Side-chain swaps in a minibinder against a spider DUF4430 protein

The target was a DUF4430 domain-containing protein from Araneus ventricosus, possibly a single domain of it. Its site comprised a strand, a helix and nearby loops.

Target sequence: MTVQYSVWIGDERNVGRTWRLRMRVNSTIYDAIETAAKMDNRQKVEYNVVDGKPYVASLNGKEDDPEMGIFWFVYLKTLSSYKEPKLVEESPVDIKLQPNQEIILWYKRGPWSVQSLMQKSFTSP

Starting 67-residue minibinder: QNPHIRASVRKRREDGRVIYDIFGVNDDPDAPAEMEFQPFIVPEEEEAEGDRLLRALAIEIFGFLPQ

Backbone model:
């Protein structure tokens, strides 16, 4: 099974941060993130565990910043589709990948609806 | 270092450019994987600098020089 793995920083869609991964069928988003971390020293990942499940909290030294409202978001898209990437709200361990999907780890300021999912990281409700 | 991680580079020439294809392989039988990096490209006249930059990049990525 082949998927594309991308890291985006802010409004810059950096072309030099896209990789092709070949992995077992039934691999999850978590498996892809861990595969990249094992193979590329620049992809050191850290997780925040919420209700027993991991969520990306840091990648390559860039940490979630609740005070500034900047987080690592996970998006999925189908490479052959014109549709916009879809935000993954679940833990990476709960989402199985399909062939020809792109996983996007996006470090950006979140909208209000996404920040509602992240409210465990904020002091204000 | 993970003993299952192997790295290789394929150097090729095309249309006045030197192109470096970079590959990583995890041959752990429990979690086999392959990772293909975006090609690194320089003008042919800058090949010596390209070779130097590729080596630095490979050390940053893998922690060792690929074959």
């Amino acid at each position: 099974m082949t998927v594309q793995y991308s890291v985006w920083i802010g409004d810059e869609r950096n072309v030099g941060r896209t990789w092709r991964l070949r992995m077992r069928v039934n691999s999850t988003i978590y498996d892809a993130i861990e595969t990249a971390a094992k193979m590329d020293n620049r992809q050191k990942v850290e997780y925040n565990v919420v209700d027993g499940k991991p969520y990306v909290a840091s990648l390559n030294g860039k940490e979630d910043d609740p005070e500034m409202g900047i987080f690592w978001f996970v998006y999925l898209k189908t490479l052959s589709s014109y549709k916009e990437p879809k935000l993954v709200e679940e833990s990476p361990v709960d989402i199985k990948l399909q062939p020809n999907q792109e996983i996007i780890l996006w470090y950006k300021r979140g909208p209000w609806s996404v920040q509602s999912l992240m409210q465990k990281s904020f002091t204000s409700p | 270092q993970n003993p299952h991680i192997r790295a290789s580079v394929r150097k090729r020439r095309e249309d006045g450019r030197v192109i470096y294809d970079i590959f990583g392989v995890n041959d752990d039988p429990d979690a086999p994987a392959e990772m293909e990096f975006q090609p690194f490209i320089v003008p042919e006249e800058e090949e010596a600098e390209g070779d130097r930059l590729l080596r630095a990049l490979a050390i940053e990525i893998f922690g060792f020089l690929p074959q």

The binder's third strand paired with the target strand at Arg20 and Arg22, while binder Met35 rested against target Trp19, Leu21, Ala36 and Met39. The binder's helix met the target loop from Asp40 to Arg42.

All structures and outcomes here came from computation, not from an assay. Each variant was made from, and compared with, the baseline, the best design up to that point. Swapped residues always belong to the binder.

1. Glutamine 38 to methionine was paired with isoleucine 59 to arginine. Gln38 had hydrogen-bonded to the backbone of target Gly16, and Ile59 had no regular partner. On this prediction, the swaps would make binding far weaker. The binder could not be placed reliably, and neither swap could be singled out.

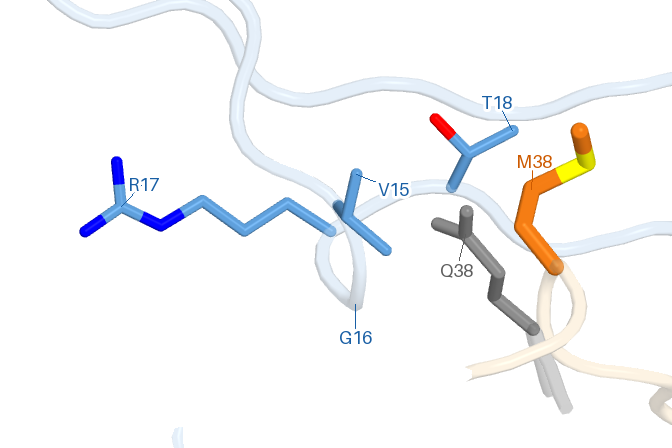
Glutamine 38 (gray) to methionine (orange), with target Val15 to Thr18 in blue. Here and below, any dashes link polar atoms that lie close in one sampled model; a bond that most other predictions lack is treated as absent in the text.

2. This variant combined methionine 35 to leucine, isoleucine 59 to valine and phenylalanine 62 to tryptophan. Met35 had covered the target's hydrophobic patch around Trp19, Phe62 had grazed target Met39 and Asn41, and Ile59 had no partner. The computed verdict was greatly reduced binding, with no settled complex. Branched leucine may have fitted the patch less well than flexible methionine, though the other swaps could have contributed.

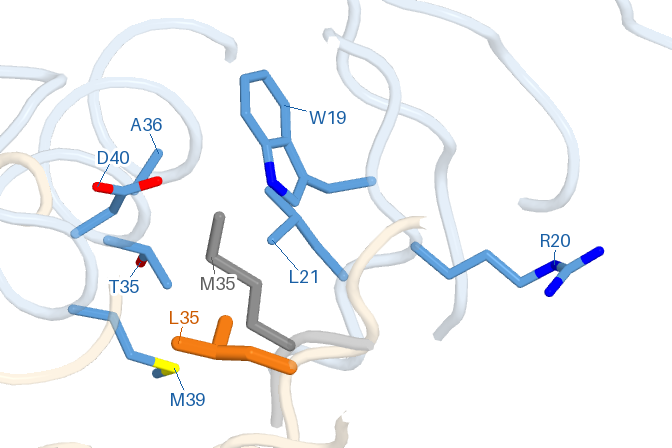
Methionine 35 to leucine, overlaid on the earlier pose, with target Trp19, Leu21, Ala36 and Met39.

3. Glutamate 34 to lysine and glutamate 36 to alanine changed residues that had formed backbone hydrogen bonds and salt bridges with target Arg22 and Arg20, respectively. Built from the baseline, this variant was predicted to be much the weaker binder. Its position became uncertain, plausibly because both acids were gone and a positive charge now faced the arginines.

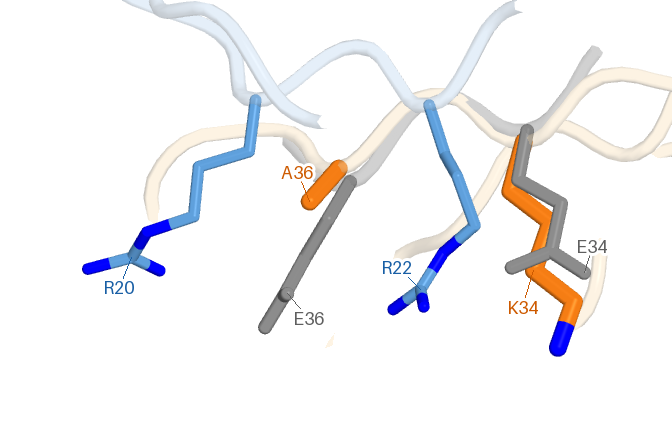
Glutamate 34 to lysine and glutamate 36 to alanine, overlaid on the earlier pose, with target Arg20 and Arg22.

4. The binder's helix received isoleucine 59 to leucine, glutamate 60 to proline and isoleucine 61 to threonine. Glu60 had leaned on target Arg42, and Ile61 on Asp40 and Arg42, with a backbone bond to Asn41. Modelled binding worsened sharply, leaving no dependable arrangement. Proline may have distorted the helix, and threonine offered less nonpolar surface.

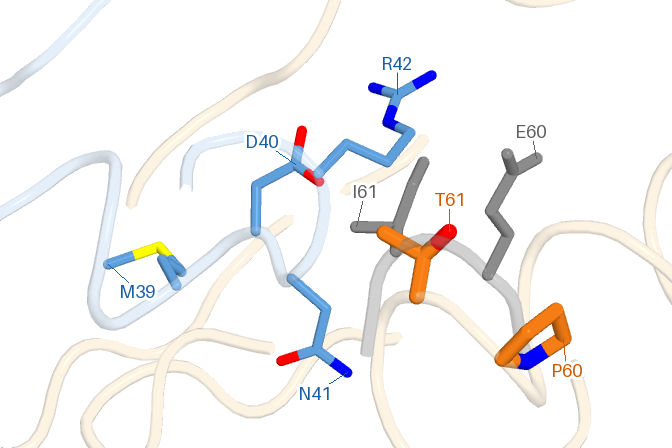
Isoleucine 61 to threonine and glutamate 60 to proline, overlaid on the earlier pose, with target Met39 to Arg42.

5. The swaps were aspartate 30 to asparagine, glutamate 36 to tyrosine and glutamine 38 to methionine. The old residues had bonded to target Arg24, Arg20 and Gly16, respectively. By the prediction, these would make binding far weaker. No clear complex emerged, and losing the charge pairing with target Arg20 was one possible cause.

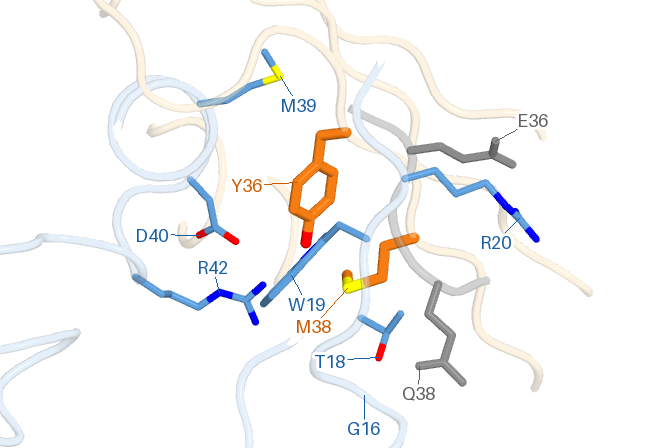
Glutamate 36 to tyrosine and glutamine 38 to methionine, overlaid on the earlier pose, with target Gly16, Trp19 and Arg20.

6. Alanine 33 to valine came with glutamine 38 to aspartate and isoleucine 59 to leucine. Ala33 had brushed target Arg22, Met23, Thr35 and Met39, while Gln38 had bonded to target Gly16. The predicted verdict was greatly improved binding, and all three swaps entered the baseline. Val33 rested against target Thr35, Asp38 formed a salt bridge with target Arg20, and Leu59 remained unengaged. Binder Glu36 also gained packing against target Arg20, as did binder Phe37 and Phe62 against Met39. Added charge pairing and closer packing may both have helped.

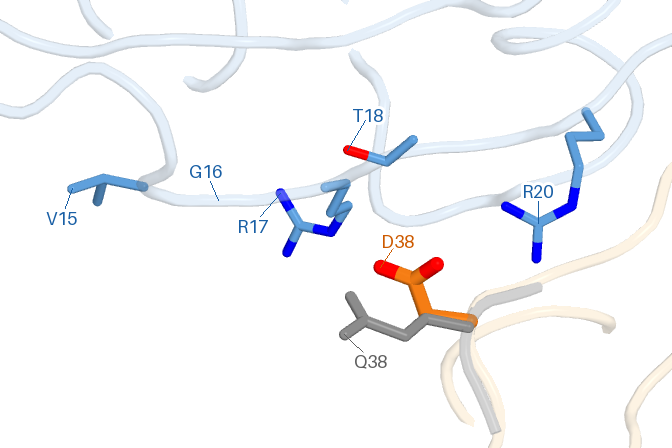
Glutamine 38 to aspartate, with target Gly16, Arg17 and Arg20.

7. This variant carried valine 25 to lysine, aspartate 38 to glutamate and leucine 57 to isoleucine. Asp38 had paired with target Arg20, while Val25 and Leu57 had skimmed target Met39 and Arg42, respectively. Against the baseline, it was modelled as the weaker binder. Glu38 lay against target Thr18 without the salt bridge, Lys25 still skimmed Met39, and Ile57 lost touch. The longer acid may have fitted poorly, although it was not tested alone.

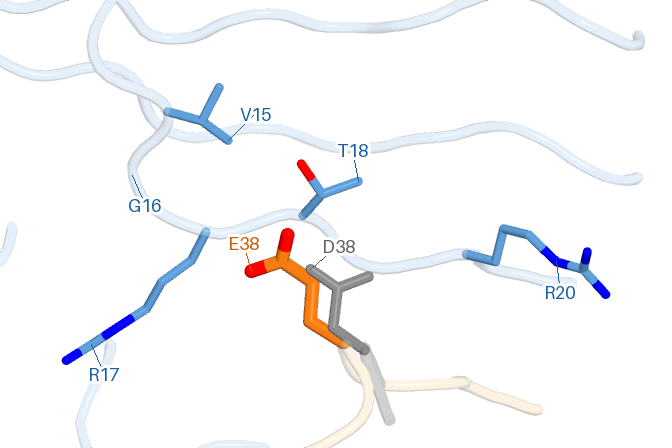
Aspartate 38 to glutamate, with target Thr18 and Arg20.

8. Glutamate 60 to lysine and phenylalanine 62 to methionine replaced residues lying against target Arg42 and Met39, respectively. Predicted binding worsened greatly, and the binder had no convincing placement. Lysine may have been repelled by the arginine, and methionine may have substituted poorly for the ring.

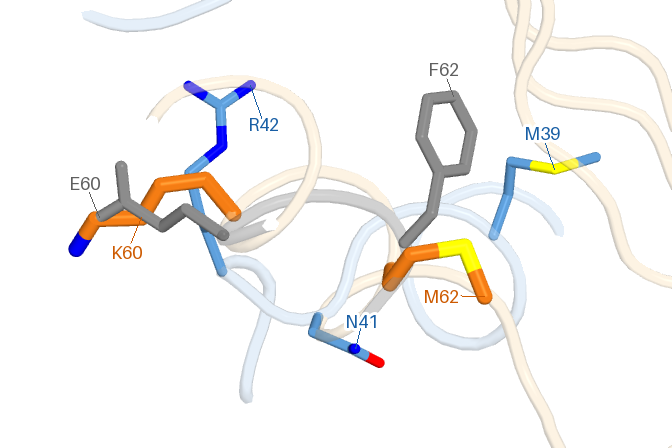
Glutamate 60 to lysine and phenylalanine 62 to methionine, overlaid on the earlier pose, with target Met39, Asn41 and Arg42.

9. Glycine 24 to tyrosine accompanied phenylalanine 37 to valine and aspartate 38 to phenylalanine. Gly24 had grazed target Met39, Phe37 had covered target Trp19, Met39 and Asp40, and Asp38 had paired with target Arg20. On this prediction, binding would be far weaker. The complex was unresolved, perhaps because valine could not span the surface the ring had covered, or because the new rings crowded their neighbours.

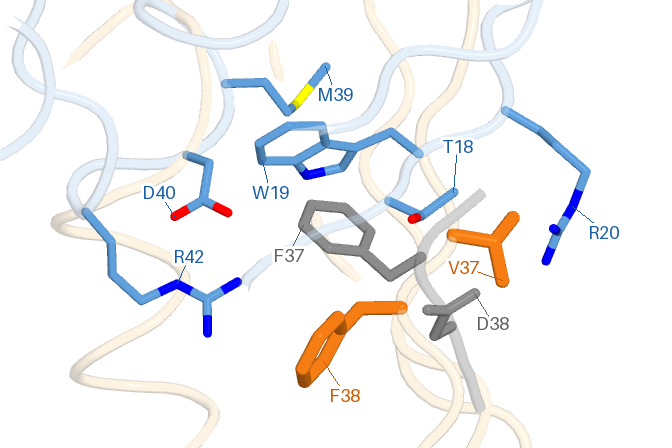
Phenylalanine 37 to valine and aspartate 38 to phenylalanine, overlaid on the earlier pose, with target Trp19, Arg20 and Asp40.

10. Aspartate 30 to histidine was joined by glutamate 34 to asparagine. Asp30 had made a backbone hydrogen bond to target Arg24, and Glu34 had held target Arg22 by backbone and side chain. The computed verdict was greatly reduced binding, without a trustworthy pose. As in variant 3, losing the acid at position 34 was a plausible contributor.

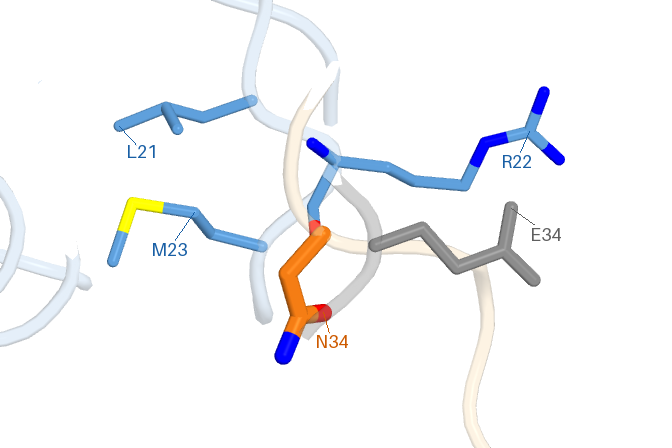
Glutamate 34 to asparagine, overlaid on the earlier pose, with target Leu21, Arg22 and Met23.

11. The swaps were isoleucine 5 to valine, aspartate 30 to glutamate and isoleucine 61 to methionine. The old residues had engaged target Met39, Arg24 and the Asp40 to Arg42 loop, respectively. The variant was predicted to be a far weaker binder than the baseline and could not be positioned with confidence. Such mild substitutions suggested that exact shape mattered at one or more of these positions.

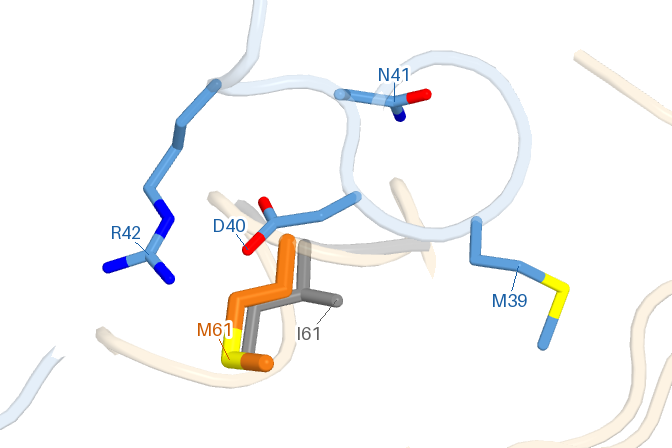
Isoleucine 61 to methionine, with target Met39 to Arg42.

12. Valine 33 to alanine was combined with alanine 58 to leucine. Val33 had rested against target Thr35, and Ala58 had no consistent contact. Modelled binding improved, and both swaps were carried forward. Ala33 resumed its light touches, Leu58 found no steady partner, and binder Phe37 and Phe62 lost their packing against target Met39. These contacts did not explain the gain.

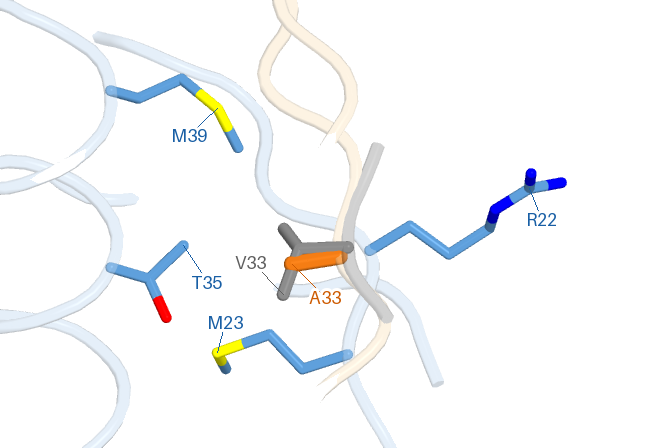
Valine 33 to alanine, with target Arg22, Met23, Thr35 and Met39.

13. This variant brought together glycine 24 to tyrosine, proline 29 to aspartate and isoleucine 61 to histidine. Gly24 and Pro29 had lightly met target Met39 and Arg24, respectively, and Ile61 had held the target's Asp40 to Arg42 loop. By the prediction, the swaps would weaken binding greatly, and no reliable complex formed. Every replacement of Ile61 had fared badly, hinting at a need for its shape, though none came alone.

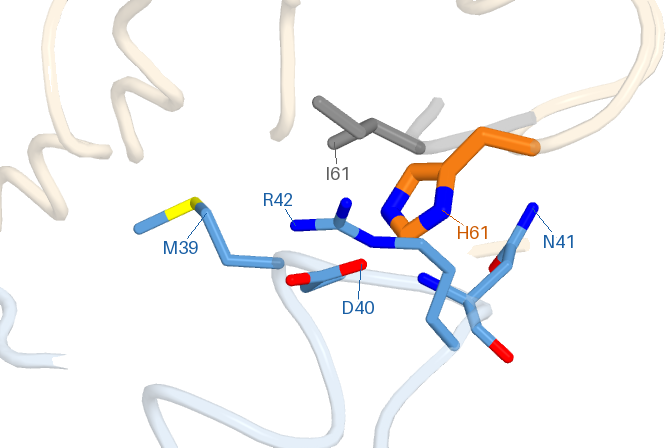
Isoleucine 61 to histidine, overlaid on the earlier pose, with target Met39 to Arg42.

14. Valine 25 to tyrosine came with aspartate 38 to glutamine and glutamate 45 to serine. Val25 had skimmed target Met39, Asp38 had by now formed its salt bridge with target Arg17, and Glu45 had no regular partner. The predicted verdict was improved binding, and this became the baseline. Tyr25 only brushed target Met39, Gln38 grazed target Gly16 and Thr18, and Ser45 stayed unengaged. The contacts left the gain unexplained, but a salt bridge from position 38 appeared dispensable.

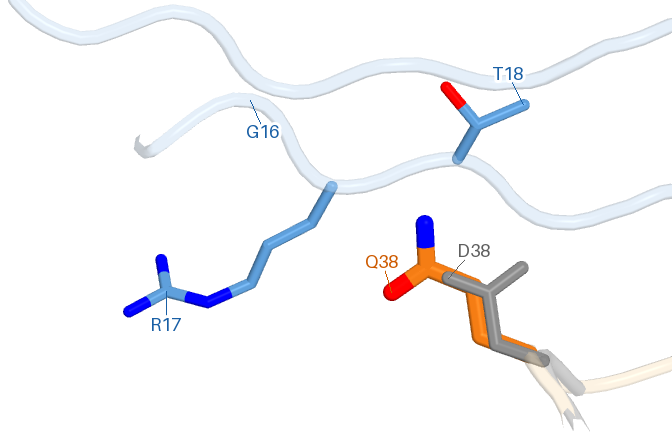
Aspartate 38 to glutamine, with target Gly16, Arg17 and Thr18.

15. Alanine 33 to aspartate was paired with leucine 57 to tryptophan. Ala33 had sat lightly against target Arg22, Met23, Thr35 and Met39, and Leu57 against target Arg42. Built from the baseline, this was modelled as much the weaker binder. Asp33 pressed against target Thr35 and hydrogen-bonded to it, Trp57 stayed marginal, and binder Pro29 lost its backbone bond to target Arg24. Placing a charge in this partly nonpolar spot may have cost more than the new bond returned.

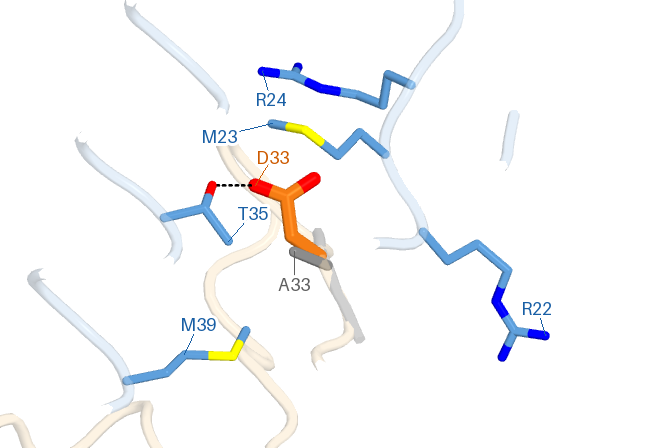
Alanine 33 to aspartate, with target Arg24, Thr35 and Met39.

16. Proline 32 to aspartate accompanied glutamate 36 to glutamine. Pro32 had leaned on target Arg24, and Glu36 had held target Arg20 through backbone bonding, packing and a salt bridge. Predicted binding held about level, and the baseline was kept. Asp32 grazed target Arg22 to Arg24, Gln36 retained only the backbone bond, and binder Phe62 lost its backbone bond to target Asn41. Strand pairing may have mattered more than charge at position 36, unless Asp32 compensated.

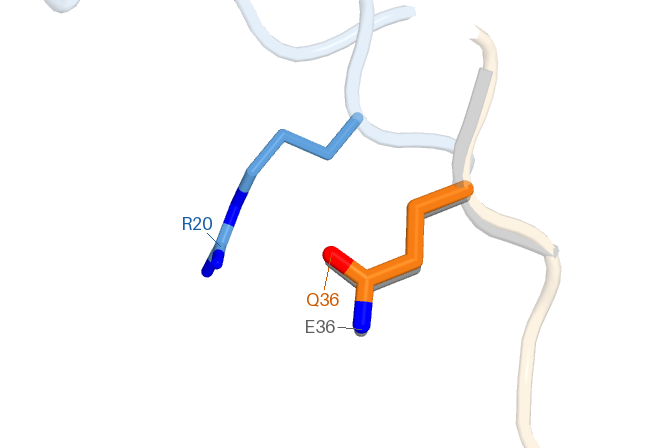
Glutamate 36 to glutamine, with target Arg20.

The best design was variant 14, predicted to bind far better than the start: QNPHIRASVRKRREDGRVIYDIFGYNDDPDAPAEMEFQPFIVPESEEAEGDRLLRALLLEIFGFLPQ

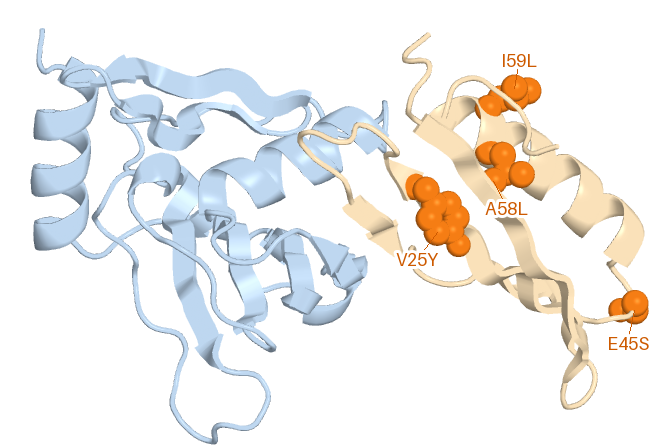
The whole final complex, with the target pale blue, the binder pale orange and side chains that differ from the start as orange spheres.

Its net swaps were valine 25 to tyrosine, glutamate 45 to serine, alanine 58 to leucine and isoleucine 59 to leucine. None made firm target contact, so their benefit may have been indirect, perhaps through the binder's own fold.

The predictions favored a binder strand paired with target Arg20 and Arg22, with glutamate at position 34 and glutamate or glutamine at 36. They favored hydrophobic binder Met35 and Phe37 over the patch around target Trp19, binder Glu60, Ile61 and Phe62 along the target's Asp40 to Arg42 loop, and binder Pro29 near target Arg24. Small nonpolar residues suited binder position 33, and glutamine or aspartate suited 38. They disfavored variants with lysine facing the target's arginines, proline in the helix, aspartate at 33, hydrophobic residues at 38, or replacements of binder Met35, Phe37 or Ile61. Because every variant combined swaps, each of these preferences remained an inference.